# Reading a nanobody interface on a nucleotidyltransferase domain

The target is a nucleotidyltransferase domain-containing protein from Hyphomicrobiaceae, possibly represented here by just one domain. The site lies on its helices.

Target sequence: MQRADVMHLIKKLEPSIRALGASSVYLFGSTARDEASESSDVDILVDRAAPERLGFPEFFELEELLETALGVDIDLVTREALHPVLKAEIEQTAIRVL

Starting nanobody (VHH): QVQLQESGGGLEQPGGSLRLSCATSGVDSYIASFGWYRQAPGKQRELVATFIGRTVPIYADFVEGRFTISRDNAKNTVYLQMNGLRPEDTAVYYCHAKVGDEATRRKFEYWGQGTQVTVSS

Co-folded model of the target and the binder:
Amino acid sequence: MQRADVMHLIKKLEPSIRALGASSVYLFGSTARDEASESSDVDILVDRAAPERLGFPEFFELEELLETALGVDIDLVTREALHPVLKAEIEQTAIRVL
Amino acid sequence: QVQLQESGGGLEQPGGSLRLSCATSGVDSYIASFGWYRQAPGKQRELVATFIGRTVPIYADFVEGRFTISRDNAKNTVYLQMNGLRPEDTAVYYCHAKVGDEATRRKFEYWGQGTQVTVSS
Repeated sequence: MQRADVMHLIKKLEPSIRALGASSVYLFGSTARDEASESSDVDILVDRAAPERLGFPEFFELEELLETALGVDIDLVTREALHPVLKAEIEQTAIRVL
Repeated sequence: QVQLQESGGGLEQPGGSLRLSCATSGVDSYIASFGWYRQAPGKQRELVATFIGRTVPIYADFVEGRFTISRDNAKNTVYLQMNGLRPEDTAVYYCHAKVGDEATRRKFEYWGQGTQVTVSS
């Protein structure tokens, strides 16, 4: 799935994404580099609107919303959940969508 | 132990209407999505409409405003009101739910047995 298509679909979902407690959404990985195949999962980084937002139920709903709308598997992570070894690289190369 | 039971399919004329129902039982966990897919002969199963948690319903583009999904939480039932039916809507319609398991943090999919919708040409 092409990066531009993913960004367009995510932008259409902005009100729903914010209602679930997300403040920012980024692409990383192969989709952000526009190197993804049709079968590639989409790597998505999300920030919480506030520390108490986007708990397990809202995170689960957000993941389902994005998978359903994009029609592909996604790997959804919060900034706090990034593996420490990769965090700096991902933060420097991620592409902001919202 | 989760079970989904569809009803309301049948034969209809172009431009007609049908209302599908799907009742759930055995769900004691969080329902992440609850809605409808369809499969026409020779085609892959495709989304029609679904609720994501408590958010606004999602519809496939081909629905074009003709179908409306609704939910009765007291009866654990989801409905699909189908108006403006076309021959290409002919398919088996499946109720679908994804249920979250908090202990494993995984989603599990459940499907009904399907209900046939046939729109004559």

Everything said here about structures and binding comes from computation, with nothing measured. Residues are numbered sequentially along each chain, not by an antibody scheme. Each step mutates the parent, meaning the best design so far.

## CDR1 and the neighboring loops

Step 1. The starting binder has no reliable pose, so its CDR1 residue Ala32 has no assignable partners. Is p.Ala32Leu a gain or a loss for binding?

Result: A predicted gain, and this variant becomes the parent. Leu32 rests against target Phe60 and Glu61. Its longer hydrophobic side chain probably reaches surface that alanine cannot.

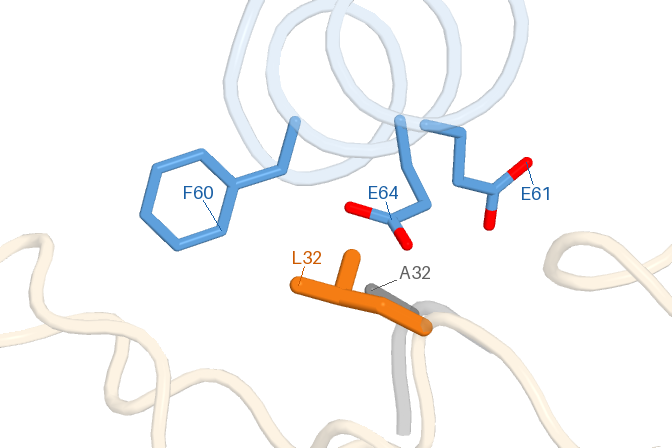
p.Ala32Leu beside target Phe60, Glu61 and Glu64, with the old side chain gray, the new one orange and target residues blue. In every panel, a dashed line is a polar contact in that particular model; only those that persist from model to model count as bonds in the text.

Step 2. In CDR3, Lys98 lies against target Glu64 and forms salt bridges with it and Glu67, Glu102 meets target Phe56, and Arg105 meets target Phe60. Are p.Lys98Arg, p.Glu102Tyr and p.Arg105Val together harmful or helpful?

Result: Roughly neutral in the prediction, so the parent stays. Arg98 keeps only the Glu64 pairing, Tyr102 contacts target Pro57 and Phe60, and Val105 contacts Phe56 and Phe60. Binder Tyr30 loses target Pro57 and binder Ile58 loses target Leu65, so gains and losses may cancel.

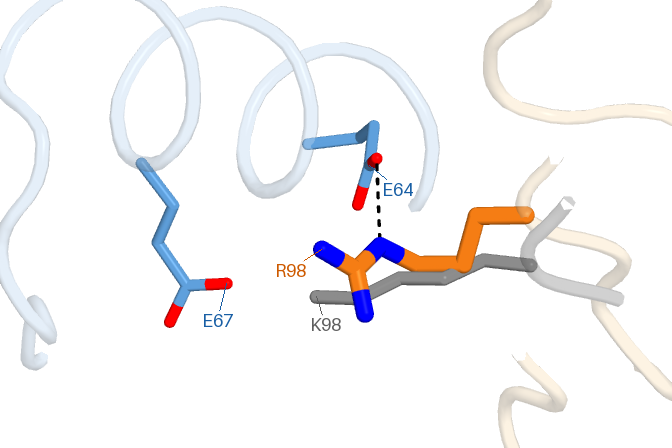
p.Lys98Arg with target Glu64 and Glu67.

## CDR2 and nearby positions

Step 3. Binder Val56 grazes target Ser16. Would the nanobody bind better or worse after p.Val56Thr?

Result: Neither; predicted binding is similar and the parent stays. The similarly shaped threonine also grazes Ser16, while binder Tyr30 loses target Pro57. Such a marginal position seems indifferent to the added hydroxyl.

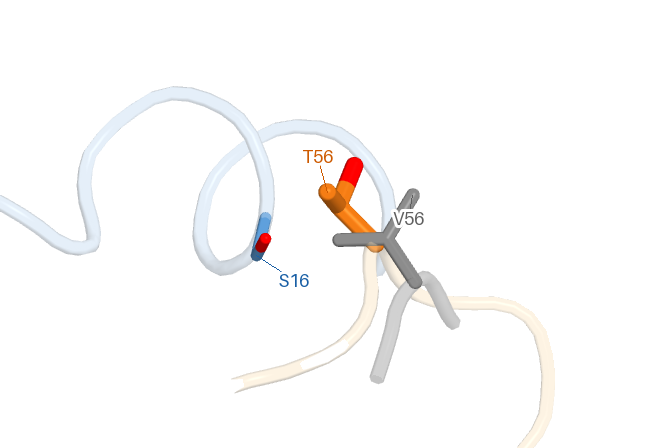
p.Val56Thr with target Ser16.

Step 4. Binder Gly53 brushes target Glu61. Does p.Gly53Phe bring a gain or a loss?

Result: A large predicted loss, and the mutation is dropped. No dependable pose remains. The ring may not fit so close to the target, or the loop may need glycine's backbone freedom.

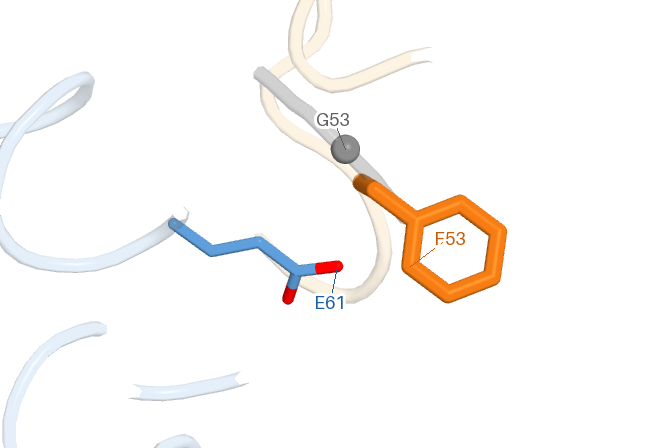
p.Gly53Phe with target Glu61.

Step 5. Binder Ser33 nestles against target Glu64 and hydrogen-bonds to it, Ile58 leans on target Leu65 and Thr68, and Arg106 skims target Phe60. Do p.Ser33Ala, p.Ile58Ser and p.Arg106Asn harm or help the complex?

Result: Very harmful, by prediction, so the parent stays. The binder cannot be placed reliably. Removing both a hydrogen-bonding hydroxyl and a hydrophobic contact could explain this, but no single mutation can be blamed.

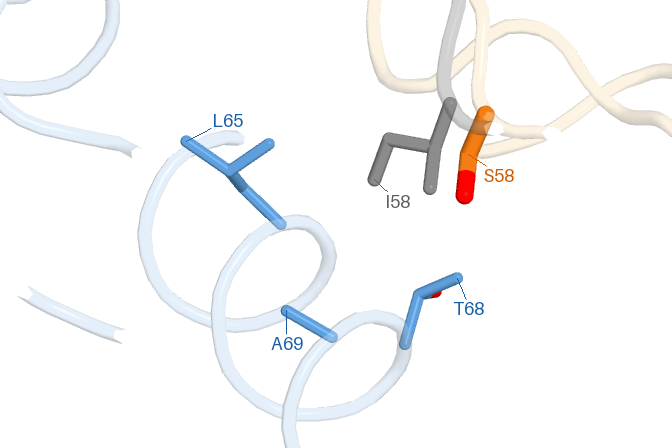
p.Ile58Ser with target Leu65, Thr68 and Ala69.

## Facing the target's glutamates

Step 6. Binder Ser33 still holds its hydrogen bond to target Glu64. Is binding better or worse with p.Ser33Arg alone?

Result: Far worse, the model suggests, with no trustworthy pose; the mutation is discarded. Arginine complements glutamate in charge, but it is probably too long for the space serine occupies.

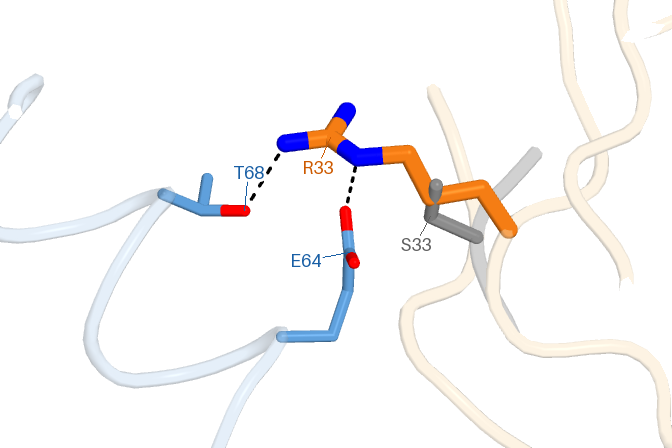
p.Ser33Arg with target Glu64 and Thr68.

Step 7. Binder Lys107 lies along target Phe60 and forms salt bridges with target Glu63, Glu64 and Glu67. Would you call p.Lys107Tyr a gain or a loss?

Result: A large computed loss, leaving the parent in place. The pose becomes uncertain. Tyrosine could in principle meet Phe60, but it has no positive charge to offer the glutamates.

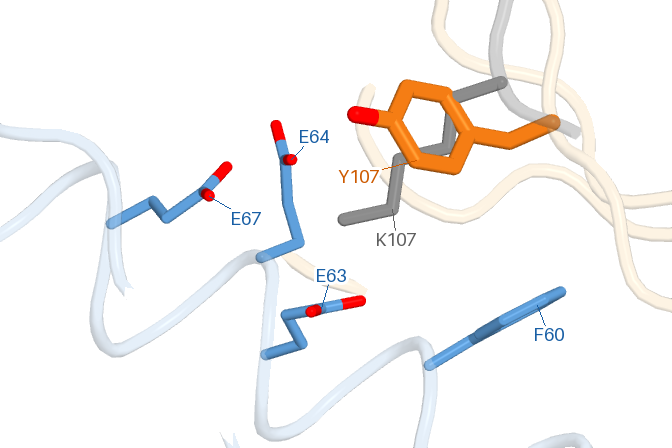
p.Lys107Tyr with target Phe60, Glu63, Glu64 and Glu67.

Step 8. With the same Lys107 contacts at stake, is the smaller, polar p.Lys107Asn harmful or helpful?

Result: Harmful in the model, though less so than tyrosine, and it is also dropped. Again there is no reliable pose. Since both aromatic and polar replacements fare worse, lysine's combination of charge and reach probably matters.

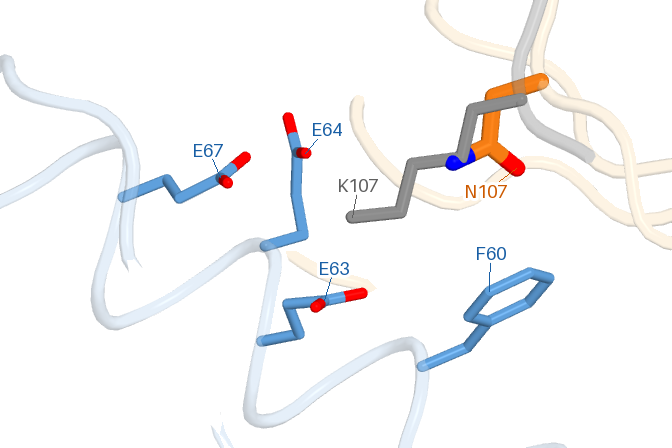
p.Lys107Asn with target Phe60, Glu63, Glu64 and Glu67.

Step 9. Binder Val56 grazes target Ser16, binder Pro57 has no consistent partner, and Lys98 pairs with target Glu64 and Glu67. Would binding be better or worse after p.Val56Thr, p.Pro57Ile and p.Lys98Arg?

Result: Far better, as predicted, and all three enter the new parent. Thr56 lightly touches Ser16 and Leu65, Ile57 has no lasting contact, and Arg98 pairs with Glu64. Binder Tyr30 gains target Phe60, and binder Ile58 gains target Ala69. Replacing proline may let CDR2 settle differently, but that mutation is never tested alone, so credit belongs to the combination.

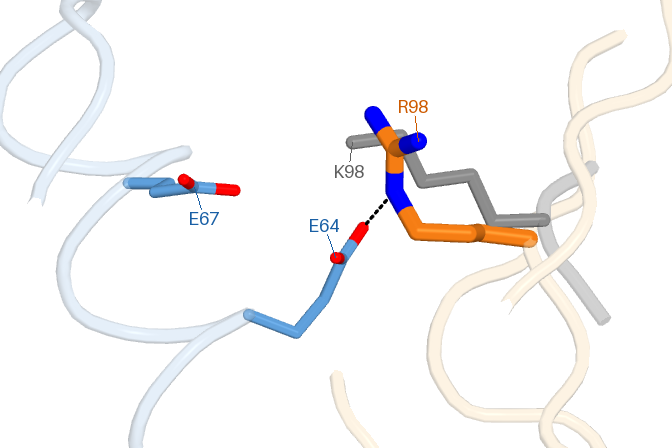
p.Lys98Arg with target Glu64 and Glu67.

## Around target Phe60

Step 10. Binder Leu32 now contacts target Phe60, Glu61 and Glu64. Is p.Leu32Ser a gain or a loss?

Result: A large predicted loss, so leucine stays. The variant has no dependable pose. Serine, like the original alanine, is probably too small to cover the aromatic ring and the glutamates' carbon stems.

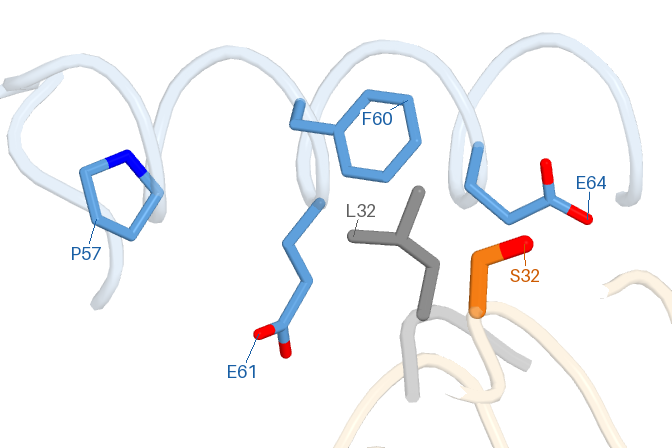
p.Leu32Ser with target Pro57, Phe60, Glu61 and Glu64.

Step 11. Leu32 has those same partners, binder Ile58 meets target Leu65, Thr68 and Ala69, and Lys107 meets target Phe60 while pairing with Glu63 and Glu67. Are p.Leu32Gly, p.Ile58Val and p.Lys107Ser harmful or helpful?

Result: Very harmful in the computation, and none is kept. The binder loses its defined pose. This fits the earlier results at positions 32 and 107, although each mutation's share is unknown.

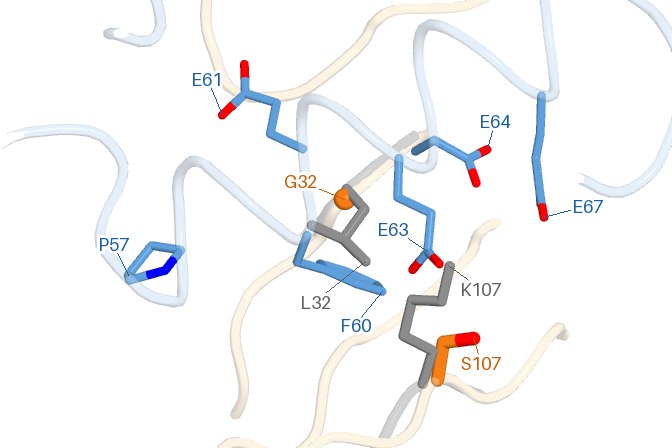
p.Lys107Ser and p.Leu32Gly with target Pro57, Phe60, Glu61, Glu63, Glu64 and Glu67.

Step 12. Binder Gly100 only brushes target Phe60. Would the nanobody bind better or worse after p.Gly100Leu?

Result: Better, according to the model, and this becomes the parent. Leu100 sits against Phe60, probably burying more of the ring. Binder Tyr30 leaves Phe60 but now touches and hydrogen-bonds to target Glu61, while Lys107 gives up its Glu67 salt bridge.

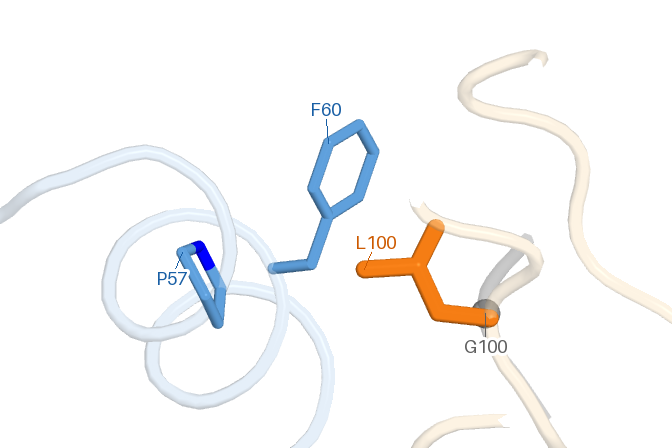
p.Gly100Leu with target Pro57 and Phe60.

## The rim of the site and the loops around it

Step 13. Binder Arg105 rests on target Phe56. Is p.Arg105Ser a gain or a loss?

Result: A wash in the prediction, so the parent stays. Ser105 only skims Phe56 and Phe60, suggesting that arginine's contact contributes little.

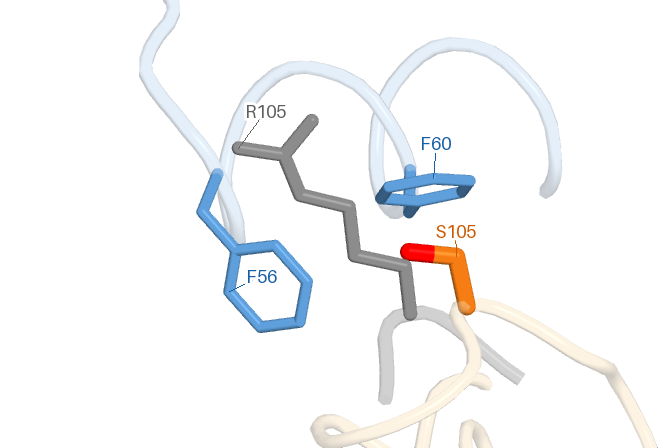
p.Arg105Ser with target Phe56 and Phe60.

Step 14. Binder Tyr30 touches target Pro57 and Glu61, hydrogen-bonding to the latter. Gly53 brushes Glu61, and Lys107 meets target Phe60 and pairs with Glu63. Do p.Tyr30Trp, p.Gly53Ser and p.Lys107Ile harm or help?

Result: They are predicted to do great harm and are dropped. No reliable pose emerges. Losing the charge at 107 could be enough, so the effects of Trp30 and Ser53 remain unresolved.

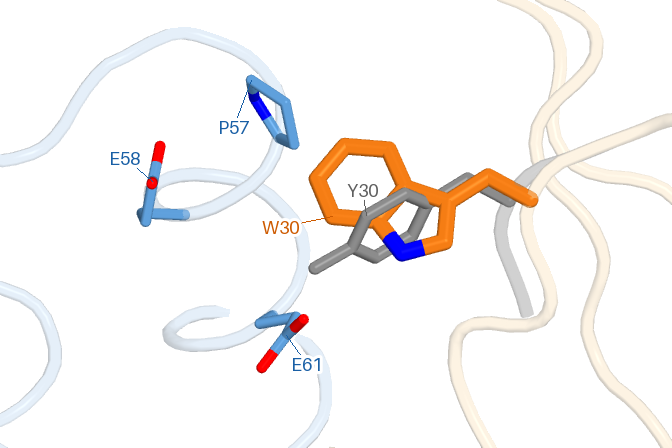
p.Tyr30Trp, laid onto the parent's pose, with target Pro57, Glu58 and Glu61.

Step 15. Binder Ile58 spans target Leu65, Thr68 and Ala69. Is binding better or worse with p.Ile58Val alone?

Result: Neither; it is expected to be similar, and isoleucine stays. Val58 retains only Thr68, yet a shorter hydrophobic side chain seems sufficient. This suggests that the other mutations drive the loss in step 11, although the parent differs.

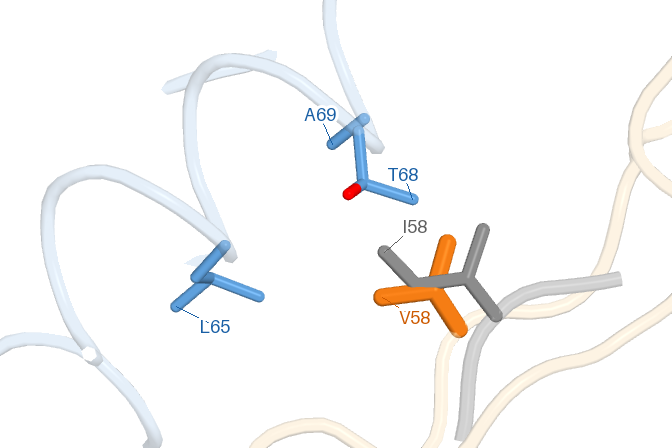
p.Ile58Val with target Leu65, Thr68 and Ala69.

Step 16. Binder Val99 has no persistent contact with the target. Is p.Val99Ile a gain or a loss?

Result: Neither, by prediction, and the parent is unchanged. Ile99 also finds no partner, so its extra carbon probably adds nothing to the interface.

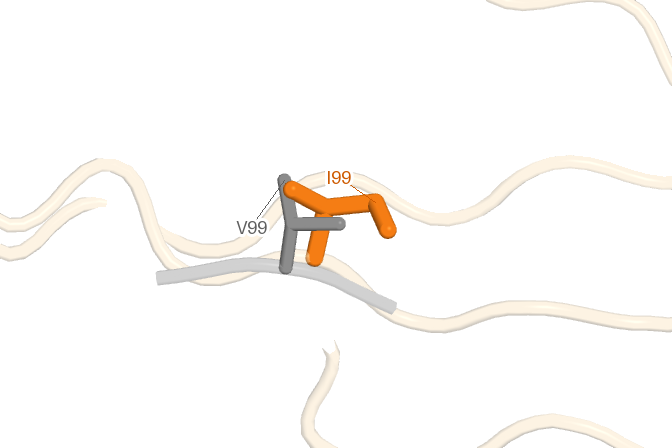
p.Val99Ile, with no target residue near enough to draw.

Step 17. Binder Arg98 pairs with target Glu64, Leu100 meets target Phe60, and Arg105 meets target Phe56. Are p.Arg98Lys, p.Leu100Tyr and p.Arg105His harmful or helpful?

Result: Roughly neutral as modelled, so the parent stays. Lys98 preserves the salt bridge, Tyr100 spreads over target Phe56, Pro57 and Phe60, and His105 just grazes Phe56. The broader contact at 100 brings no net advantage in this combination.

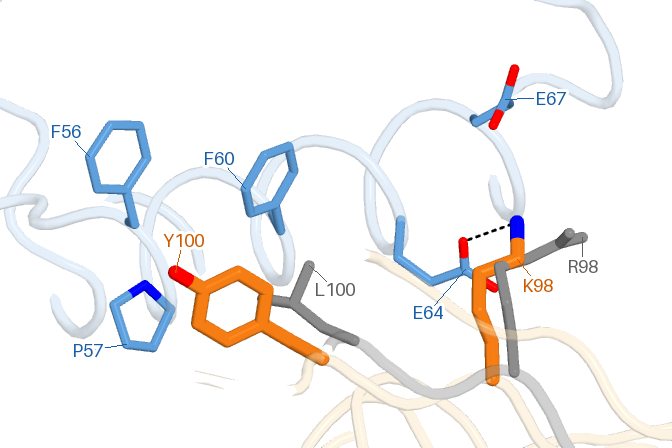
p.Leu100Tyr and p.Arg98Lys with target Phe56, Pro57, Phe60, Glu64 and Glu67.

## What this target wants

The best design is the one from step 12, carrying p.Ala32Leu, p.Val56Thr, p.Pro57Ile, p.Lys98Arg and p.Gly100Leu. Its predicted binding is far better than that of the starting nanobody, though confidence in the interface is only moderate.

Final sequence: QVQLQESGGGLEQPGGSLRLSCATSGVDSYILSFGWYRQAPGKQRELVATFIGRTTIIYADFVEGRFTISRDNAKNTVYLQMNGLRPEDTAVYYCHARVLDEATRRKFEYWGQGTQVTVSS

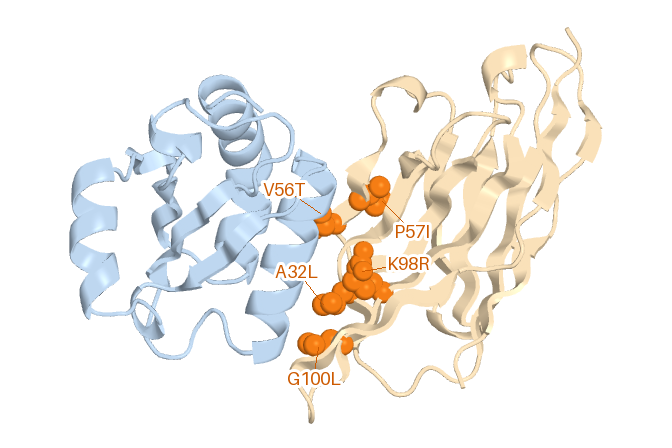
The whole final complex, with the target pale blue, the binder pale orange and side chains that differ from the start as orange spheres.

The predictions favor hydrophobic cover for target Phe60, supplied by binder Leu32 and Leu100, with positive charges for the adjacent glutamates. Binder Lys107 pairs with target Glu63, and arginine or apparently lysine at 98 pairs with Glu64. Binder Ser33 and Tyr30 hydrogen-bond to target Glu64 and Glu61, respectively.

In CDR2, the modelled interface places binder Ile52, which is never varied, against target Glu64, Leu65 and Thr68. Beside it, position 58 accepts isoleucine or valine. Thr56 and Ile57 are favored as a package with Arg98, while positions 99 and 105 tolerate the changes tried.

The predictions argue against a small residue at binder position 32, a bulky one at 33 or 53, and an uncharged one at 107.